Reading a Mixed Surface: A Nanobody on Molybdopterin Synthase

The surface covered here belongs to the catalytic subunit of molybdopterin synthase from Candidatus Methylacidithermus pantelleriae, an enzyme that helps build the molybdenum cofactor. It is a mixed patch, with greasy and aromatic side chains set among both acids and lysines and arginines. The binder is a nanobody, a single antibody domain that reaches its target mainly through three loops, CDR1, CDR2 and CDR3. The structures and outcomes below are all computed, not measured, and a laboratory test of binding could disagree with them.

Target sequence: MGRILTQRDGPMEISVRLTSHPLESWELSFPLDGSSGVVLVFYGVVRREEQNHWIEALHYEAYETMAKEELFRICQELGKRYPCQRVEVVHRVGKVPVGEASLGIRVFARHRSEALGLLTELVDRLKERVPIWKAPCTINNS

Starting nanobody sequence: QVQLVESGGGLVQVGGSLRLSCVVSGSVSSLVVMGWYRQAPGKRREMVADIYATGVILYAGSVKGRFTISRDNAKKTSYLQMNNVKPEDTGVYYCRLISDYLYWGQGTQVTVSS

Structure prediction before any mutation:
């Protein structure tokens, strides 16, 4: 009979959220369990200049159910190619002021190569496939 | 600058067919959702069809089975084939693109006459 696989050998853990609230700062404040050699944290931050205009905020809209489902599906696909342990994705919806993060991604992996690979493709596929967009009305704050 | 240009609108008889096209000009980062919306006089703008980069297609119930949406990513173009048109299909048809922003076209008139 085969062995029961440990939690370390299971599929990558996936957490996907959309929120209207500010993203929490992800600090390495708790001891890790010794199985991860890399923790990557990526923030997409709202810059002051957008489409050659100075702005105060961006407004994000989404097809929320479909966006969450597609983000989860993307993570599942990438977990088959990159043997990471956990990925967390949070995207804000609604008003996001300049200097605040609209997107957070955290990746836990044994080695940096799979974590960096997963992160890079996740951001690309998010932009290509996930229905989250900026509302057009912020441009009138010149 | 990104512009969406509709074409193919006009007069069509009840039961007839019409094909609308929408070309996206300018630089866009992605073509996440391409869609068609319509507005009849005195009514709110309503969804007709959406086609996603993933291949998912959604139709309004009132057009299902009669209209077909498609897209050509290389030409940055979406198409709405309108078959068996009804008087209720009369209105201004707007194409819509979801990319990093949401973009609208200027609209093209479709008039269904008996």
């Amino acid at each position: 009979m085969g062995r029961i696989l440990t939690q370390r050998d299971g599929p990558m853990e996936i957490s996907v959220r959309l929120t209207s609230h500010p993203l929490e700062s992800w600090e390495l404040s708790f001891p890790l369990d010794g199985s991860s050699g890399v923790v990557l944290v990526f923030y997409g931050v709202v810059r002051r200049e957008e489409q050659n205009h100075w702005i105060e905020a961006l407004h994000y809209e989404a097809y929320e159910t479909m966006a969450k489902e597609e983000l989860f599906r993307i993570c599942q696909e990438l977990g088959k190619r990159y043997p990471c342990q956990r990925v967390e994705v949070v995207h804000r919806v609604g008003k996001v002021p300049v200097g605040e993060a609209s997107l957070g991604i955290r990746v836990f992996a044994r080695h940096r190569s799979e974590a960096l690979g997963l992160l890079t493709e996740l951001v690309d596929r998010l932009k290509e496939r996930v229905p989250i967009w900026k509302a057009p009305c912020t441009i009138n704050n010149s | 600058q990104v512009q969406l240009v509709e074409s193919g609108g006009g007069l069509v008889q009840v039961g007839g067919s019409l094909r609308l096209s929408c070309v996206v000009s300018g630089s866009v980062s992605s073509l996440v959702v391409m869609g068609w919306y319509r507005q009849a006089p005195g009514k709110r703008r309503e969804m007709v069809a959406d086609i996603y980069a993933t291949g998912v297609i959604l139709y309004a119930g009132s057009v299902k089975g009669r209209f077909t949406i498609s897209r050509d990513n290389a030409k940055k173009t979406s198409y709405l084939q309108m078959n068996n048109v009804k008087p209720e299909d009369t209105g201004v048809y707007y194409c819509r693109l979801i990319s990093d922003y949401l973009y609208w076209g200027q609209g093209t008139q479709v008039t269904v006459s008996s």

Residues are numbered sequentially along each chain. On the target, the site combines helical residues (Met66, Glu70, Arg73, Lys127, Glu128, Arg129), strand residues (Ile132, Trp133, Lys134) and loop residues (Glu50, Gln51, Tyr63, Val130, Pro131). In the starting model, CDR1 of the binder lies along the 127 to 131 stretch, CDR2 sits over Tyr63, Met66 and Glu70, and CDR3 reaches Glu50, Gln51, Tyr63, Trp133 and Lys134.

The opening variant carries S30T + Y101N. In the parent sequence, here the starting nanobody, binder Ser30 in CDR1 hydrogen-bonds to the backbone of target Lys127. Tyr101 in CDR3 hydrogen-bonds to Glu50 and lies against Glu50, Gln51 and Lys134. The pair is predicted to be very harmful, and the parent sequence stays. The model settles on no reliable placement, so no new contacts can be read. Asn is much smaller than Tyr and has no ring, which probably costs contact area at 101.

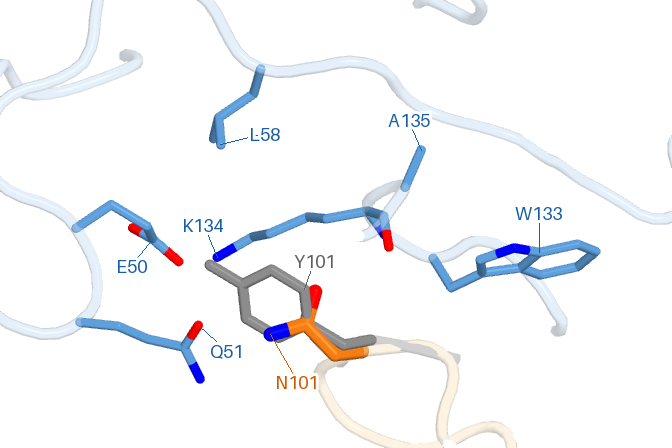
Binder swap Y101N laid onto the earlier pose, with the old side chain gray, the new one orange and target residues including Glu50, Gln51 and Lys134 blue. The close-ups each come from a single predicted structure, whose polar contacts are dashed; only those that persist from model to model count as bonds in the text.

L58F + D100E comes next. Binder Leu58, in CDR2, only grazes target Met66, while Asp100 in CDR3 pairs backbone to backbone with Lys134. Predicted binding is essentially unchanged, and the parent sequence is kept. Phe58 now rests against Met66, and Glu100 keeps the backbone bond while adding a salt bridge to Lys134. Glu100 also sits close to Glu50, and that like charge may offset some of the gain.

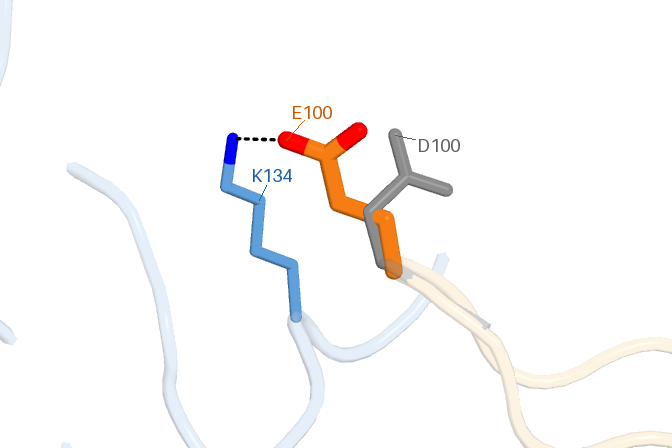
Binder swap D100E beside target Lys134.

In D100R + L102I, the same Asp100 is replaced by a base, and Leu102, which lies against target Trp133, becomes its branched isomer. This variant is expected to be a weaker binder, so the parent sequence stands. The binder also shifts to a different pose: Arg100 lies against Tyr63, and Ile102 moves to Glu128, Arg129, Val130 and Pro131. A positive side chain is likely to be poorly suited to a place beside Lys134.

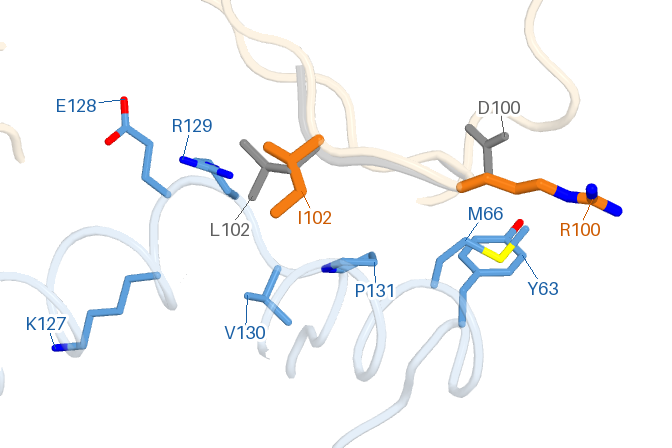
Binder swaps L102I and D100R, with the old binder laid onto the new pose, near target residues including Tyr63, Glu128, Arg129 and Pro131.

The V32I + T54E variant touches CDR1 and CDR2. Val32 sits against target Arg129, Val130 and Pro131, and Thr54 against Glu70. Predicted affinity is lower, and the parent sequence is retained. Yet the contacts look fuller: Ile32 also reaches Glu128, and Glu54 forms a salt bridge with Arg129. Glu54 remains against Glu70, however, and repulsion between the two acids may outweigh that bridge.

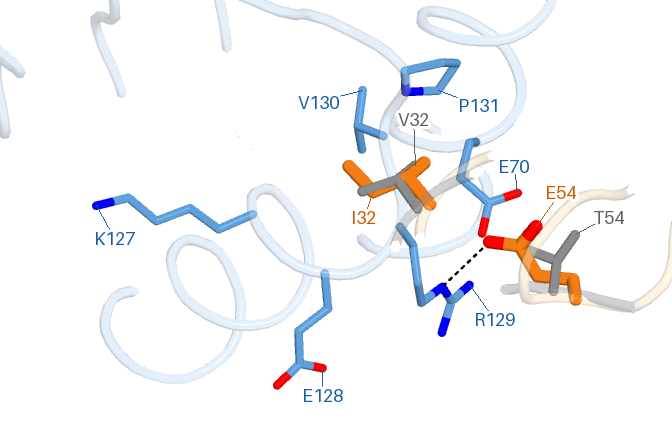
Binder swaps V32I and T54E near target Glu70, Glu128, Arg129, Val130 and Pro131.

Y52E + T54D places two acids in CDR2. Tyr52 lies over target Tyr63 and Met66, with Thr54 again beside Glu70. The variant is expected to reduce affinity strongly and is not carried forward. No dependable pose emerges. Glu52 would put a charge where an aromatic ring met largely nonpolar neighbors, and Asp54 would face another acid; either could contribute.

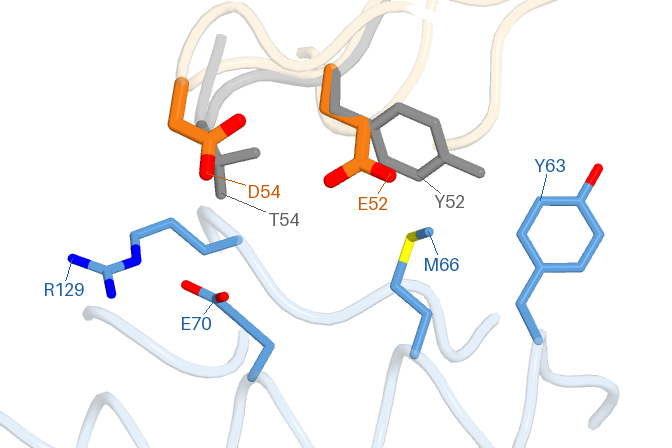
Binder swaps Y52E and T54D laid onto the earlier pose, near target Tyr63, Met66, Glu70 and Arg129.

With I98D + Y103R, the changes fall in CDR3. Ile98 nestles against target Tyr63 and Trp133, whereas Tyr103 has only a marginal contact with Gln51. Predicted binding is greatly reduced, and the parent sequence remains. The new side chains cannot be placed with confidence. A charged Asp is a poor substitute for a greasy residue between two aromatic ones, which is the likelier source of trouble, though the pair does not separate the two effects.

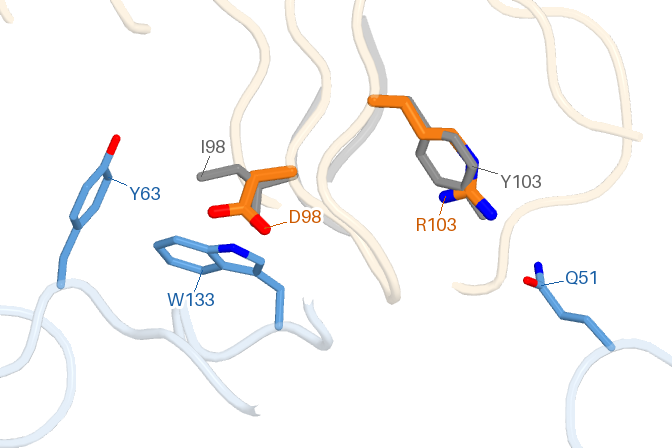
Binder swaps I98D and Y103R laid onto the earlier pose, near target Gln51, Tyr63 and Trp133.

V32D + Y101D introduces an acid into each of two loops. Val32 covers target Arg129, Val130 and Pro131; Tyr101 holds its hydrogen bond to Glu50 and its contacts with Gln51 and Lys134. The outcome is predicted to be very harmful, leaving the parent sequence in place. Again the model offers no trustworthy pose. At 101, an acid would bring negative charge toward Glu50 and lose the ring, a plausible reason for part of the drop.

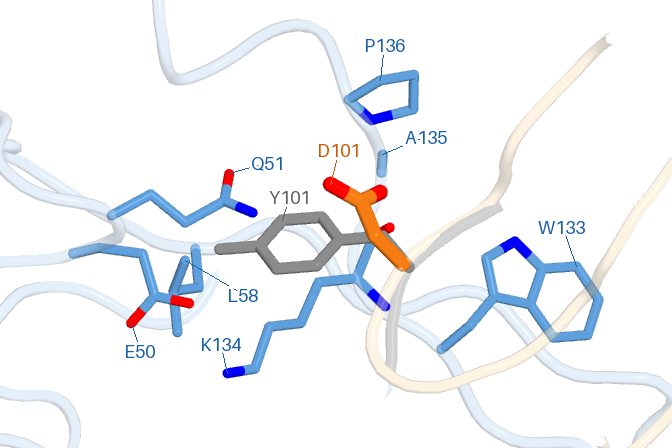
Binder swap Y101D laid onto the earlier pose, near target residues including Glu50, Gln51 and Lys134.

I98V + L102R pairs a subtle swap with a drastic one. Ile98 touches target Tyr63 and Trp133, and Leu102 also lies against Trp133. The variant is expected to be a much weaker binder, and the parent sequence continues. Its contacts cannot be assigned reliably. Arg102 replaces a greasy side chain with a charged one, while Val98 is merely slightly smaller, so the charge is the more obvious suspect, though not a proven one.

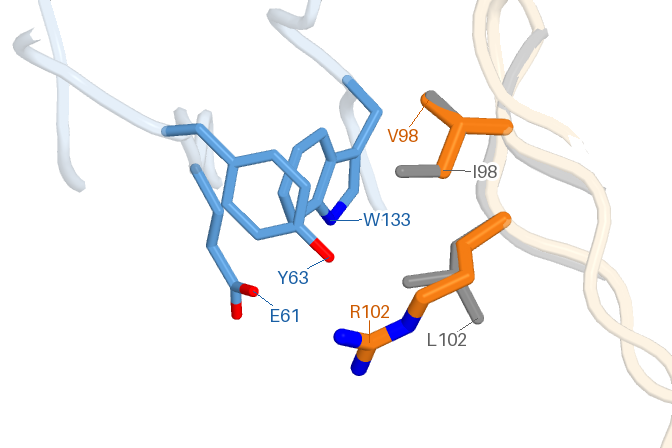
Binder swaps L102R and I98V near target Glu61, Tyr63 and Trp133.

R96Y + Y101F alters two hydrogen-bonding residues of CDR3. Arg96 bonds to target Tyr63, and Tyr101 bonds to Glu50 while resting against Gln51 and Lys134. Predicted affinity is far lower; the parent sequence is unchanged. No confident arrangement replaces the old one. Phe101 keeps the ring but lacks the hydroxyl, so it cannot make a side-chain hydrogen bond to Glu50, which may matter here alongside the loss of Arg96.

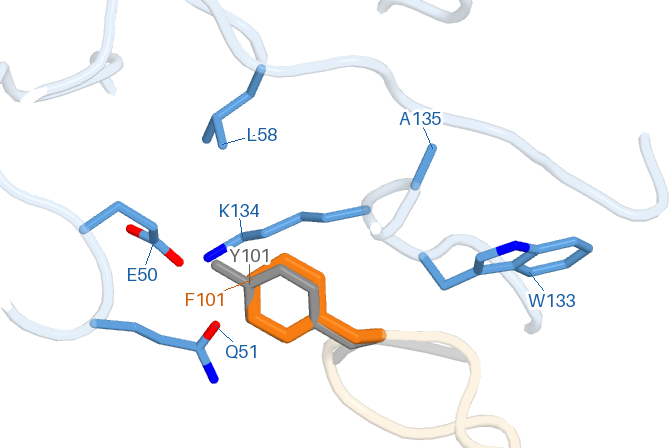
Binder swap Y101F laid onto the earlier pose, near target residues including Glu50, Gln51 and Lys134.

V32L + I98V stays entirely within greasy chemistry. Val32 meets target Arg129, Val130 and Pro131, and Ile98 meets Tyr63 and Trp133. Even so, the pair is predicted to be severely harmful, and the parent sequence holds. The modelled placement is too uncertain to interpret. Since neither swap changes charge or polarity, a poorer fit in size or shape is the natural inference.

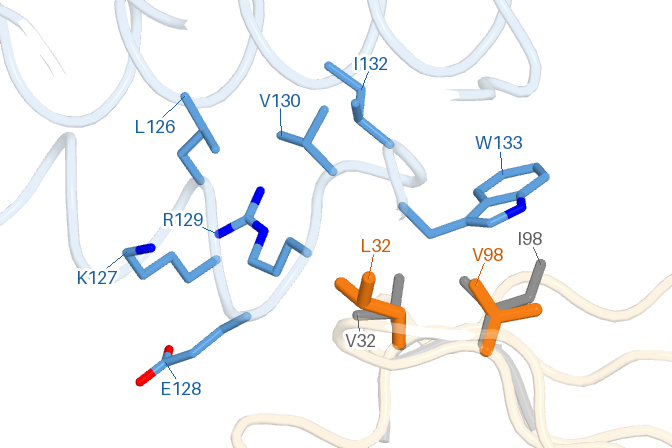
Binder swaps V32L and I98V near target residues including Arg129, Val130 and Trp133.

Y101R + Y103D gives CDR3 one base and one acid. Tyr101 makes its familiar contacts with target Glu50, Gln51 and Lys134, and Tyr103 just reaches Gln51. Predicted binding falls sharply, so the parent sequence persists. There is no reliable pose to inspect. Arg101 might attract Glu50, but it would also bring positive charge near Lys134 and give up the aromatic ring.

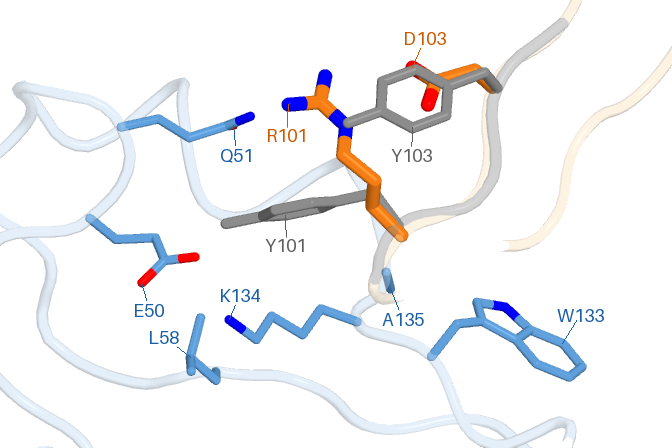
Binder swaps Y101R and Y103D laid onto the earlier pose, near target residues including Glu50, Gln51 and Lys134.

S30G + T54S trims two side chains. Ser30 hydrogen-bonds to the backbone of target Lys127, and Thr54 sits against Glu70. The variant is predicted to be helpful and becomes the new parent sequence. Gly30 now only brushes Lys127 and Glu128, and Ser54 has just a slight contact with Glu70, while the unchanged Val32 gains contact with Glu128. The listed contacts do not really explain the improvement, because more is visibly lost than gained.

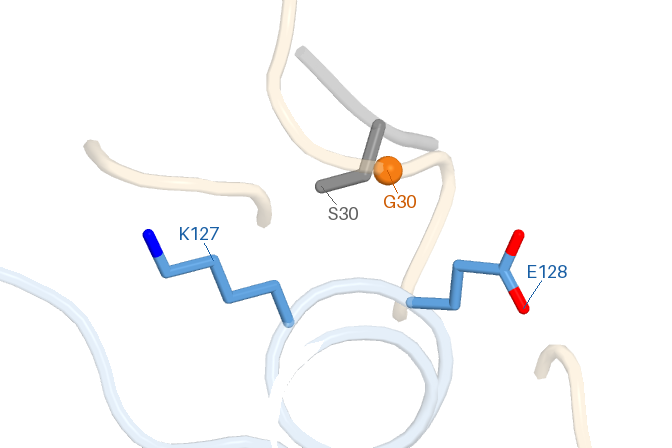
Binder swap S30G near target Lys127 and Glu128.

On this new parent, L31I + S99E changes one residue in CDR1 and one in CDR3. Leu31 lightly touches target Glu128, and Ser99 lightly touches Ile132 and Trp133. The result is expected to be a far weaker binder, and the parent sequence keeps S30G and T54S without these additions. The new side chains have no dependable placement. Glu99 would bring a charge toward two nonpolar residues, a possible cause.

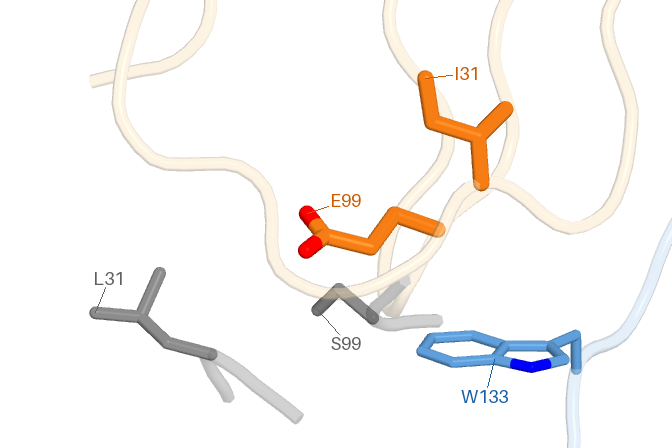
Binder swaps S99E and L31I near target Trp133.

Y52F + D100E revisits two positions. Tyr52 lies against target Tyr63 and Met66, and Asp100 has its backbone bond to Lys134. Predicted binding is improved, and both swaps join the parent sequence. Phe52 keeps its old neighbors and adds Pro131; Glu100 retains the backbone bond and forms salt bridges with Lys127 and Lys134. Leu58 also settles against Met66. Greasier contact at 52 and paired charges at 100 both fit the gain, but their shares cannot be separated.

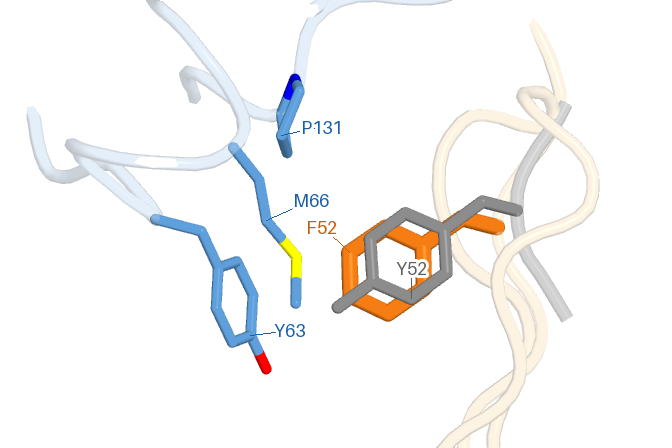
Binder swap Y52F near target Tyr63, Met66 and Pro131.

V32I + V33H returns to CDR1. Val32 now lies against target Glu128, Arg129, Val130 and Pro131, while Val33 barely reaches Pro131. The pair is predicted to be strongly harmful, and the parent sequence is not altered. Ile32 keeps its contacts and adds Lys127, but His33 has no lasting contact with the target. Nearby, Val56 gains Met66 as Leu58 loses it. These modest shifts do not account for so large a drop.

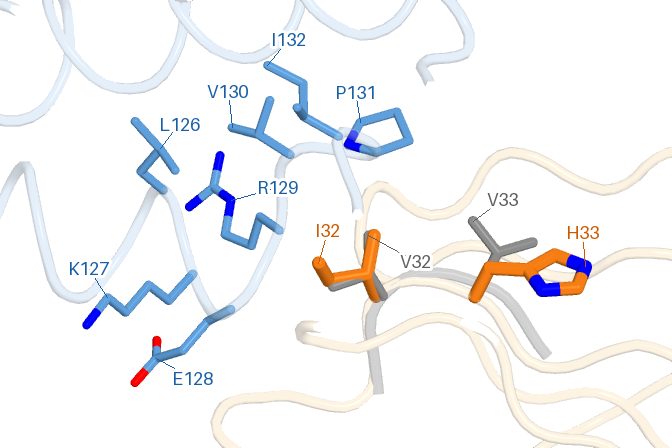
Binder swaps V32I and V33H near target residues including Lys127, Glu128, Arg129, Val130 and Pro131.

The best design overall is therefore the starting nanobody with S30G + Y52F + T54S + D100E. It is predicted to bind better than the start, through an interface modelled with moderate confidence.

Final nanobody sequence: QVQLVESGGGLVQVGGSLRLSCVVSGSVSGLVVMGWYRQAPGKRREMVADIFASGVILYAGSVKGRFTISRDNAKKTSYLQMNNVKPEDTGVYYCRLISEYLYWGQGTQVTVSS

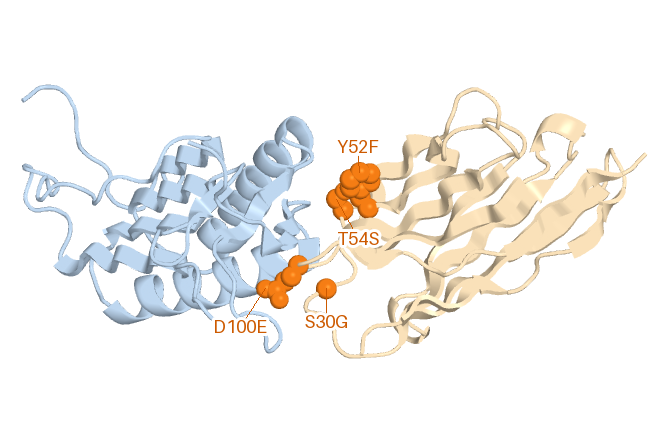
The whole final complex, with the target pale blue, the binder pale orange and the side chains that differ from the start shown as orange spheres.

What this target wants, as far as the predictions go, is a binder whose CDR3 combines greasy contact with well-placed polar groups. They favor Tyr at 101, where a ring and a hydroxyl serve Glu50, Gln51 and Lys134 together; Asn, Asp, Phe and Arg all appear in strongly losing pairs. They favor Ile at 98 against Tyr63 and Trp133, and Leu at 102 against Trp133. Arg96 is worth keeping for its bond to Tyr63, though its only replacement was tried alongside Y101F. At 100, an acid suits neighboring Lys134 and Lys127. Glu appears in one neutral pair and one improved pair, Arg in a losing one.

In CDR2, the predictions favor an aromatic, largely nonpolar residue at 52, over Tyr63, Met66 and Pro131, and a small uncharged one at 54, beside Glu70. A greasy residue at 58 can lie against Met66, and both Leu and Phe seem tolerable there. In CDR1, Val at 32 suits the 128 to 131 stretch better than Ile, Leu or Asp in the pairs tried, and Gly at 30 is acceptable despite losing a hydrogen bond.

The things to avoid are acids facing Glu50 or Glu70, a positive charge at 100 beside Lys134, and charges in the greasy contacts around Tyr63 and Trp133. Because every variant carried two swaps, these lessons are firmest where several replacements at one position point the same way, as at 101 and 32, and more tentative elsewhere.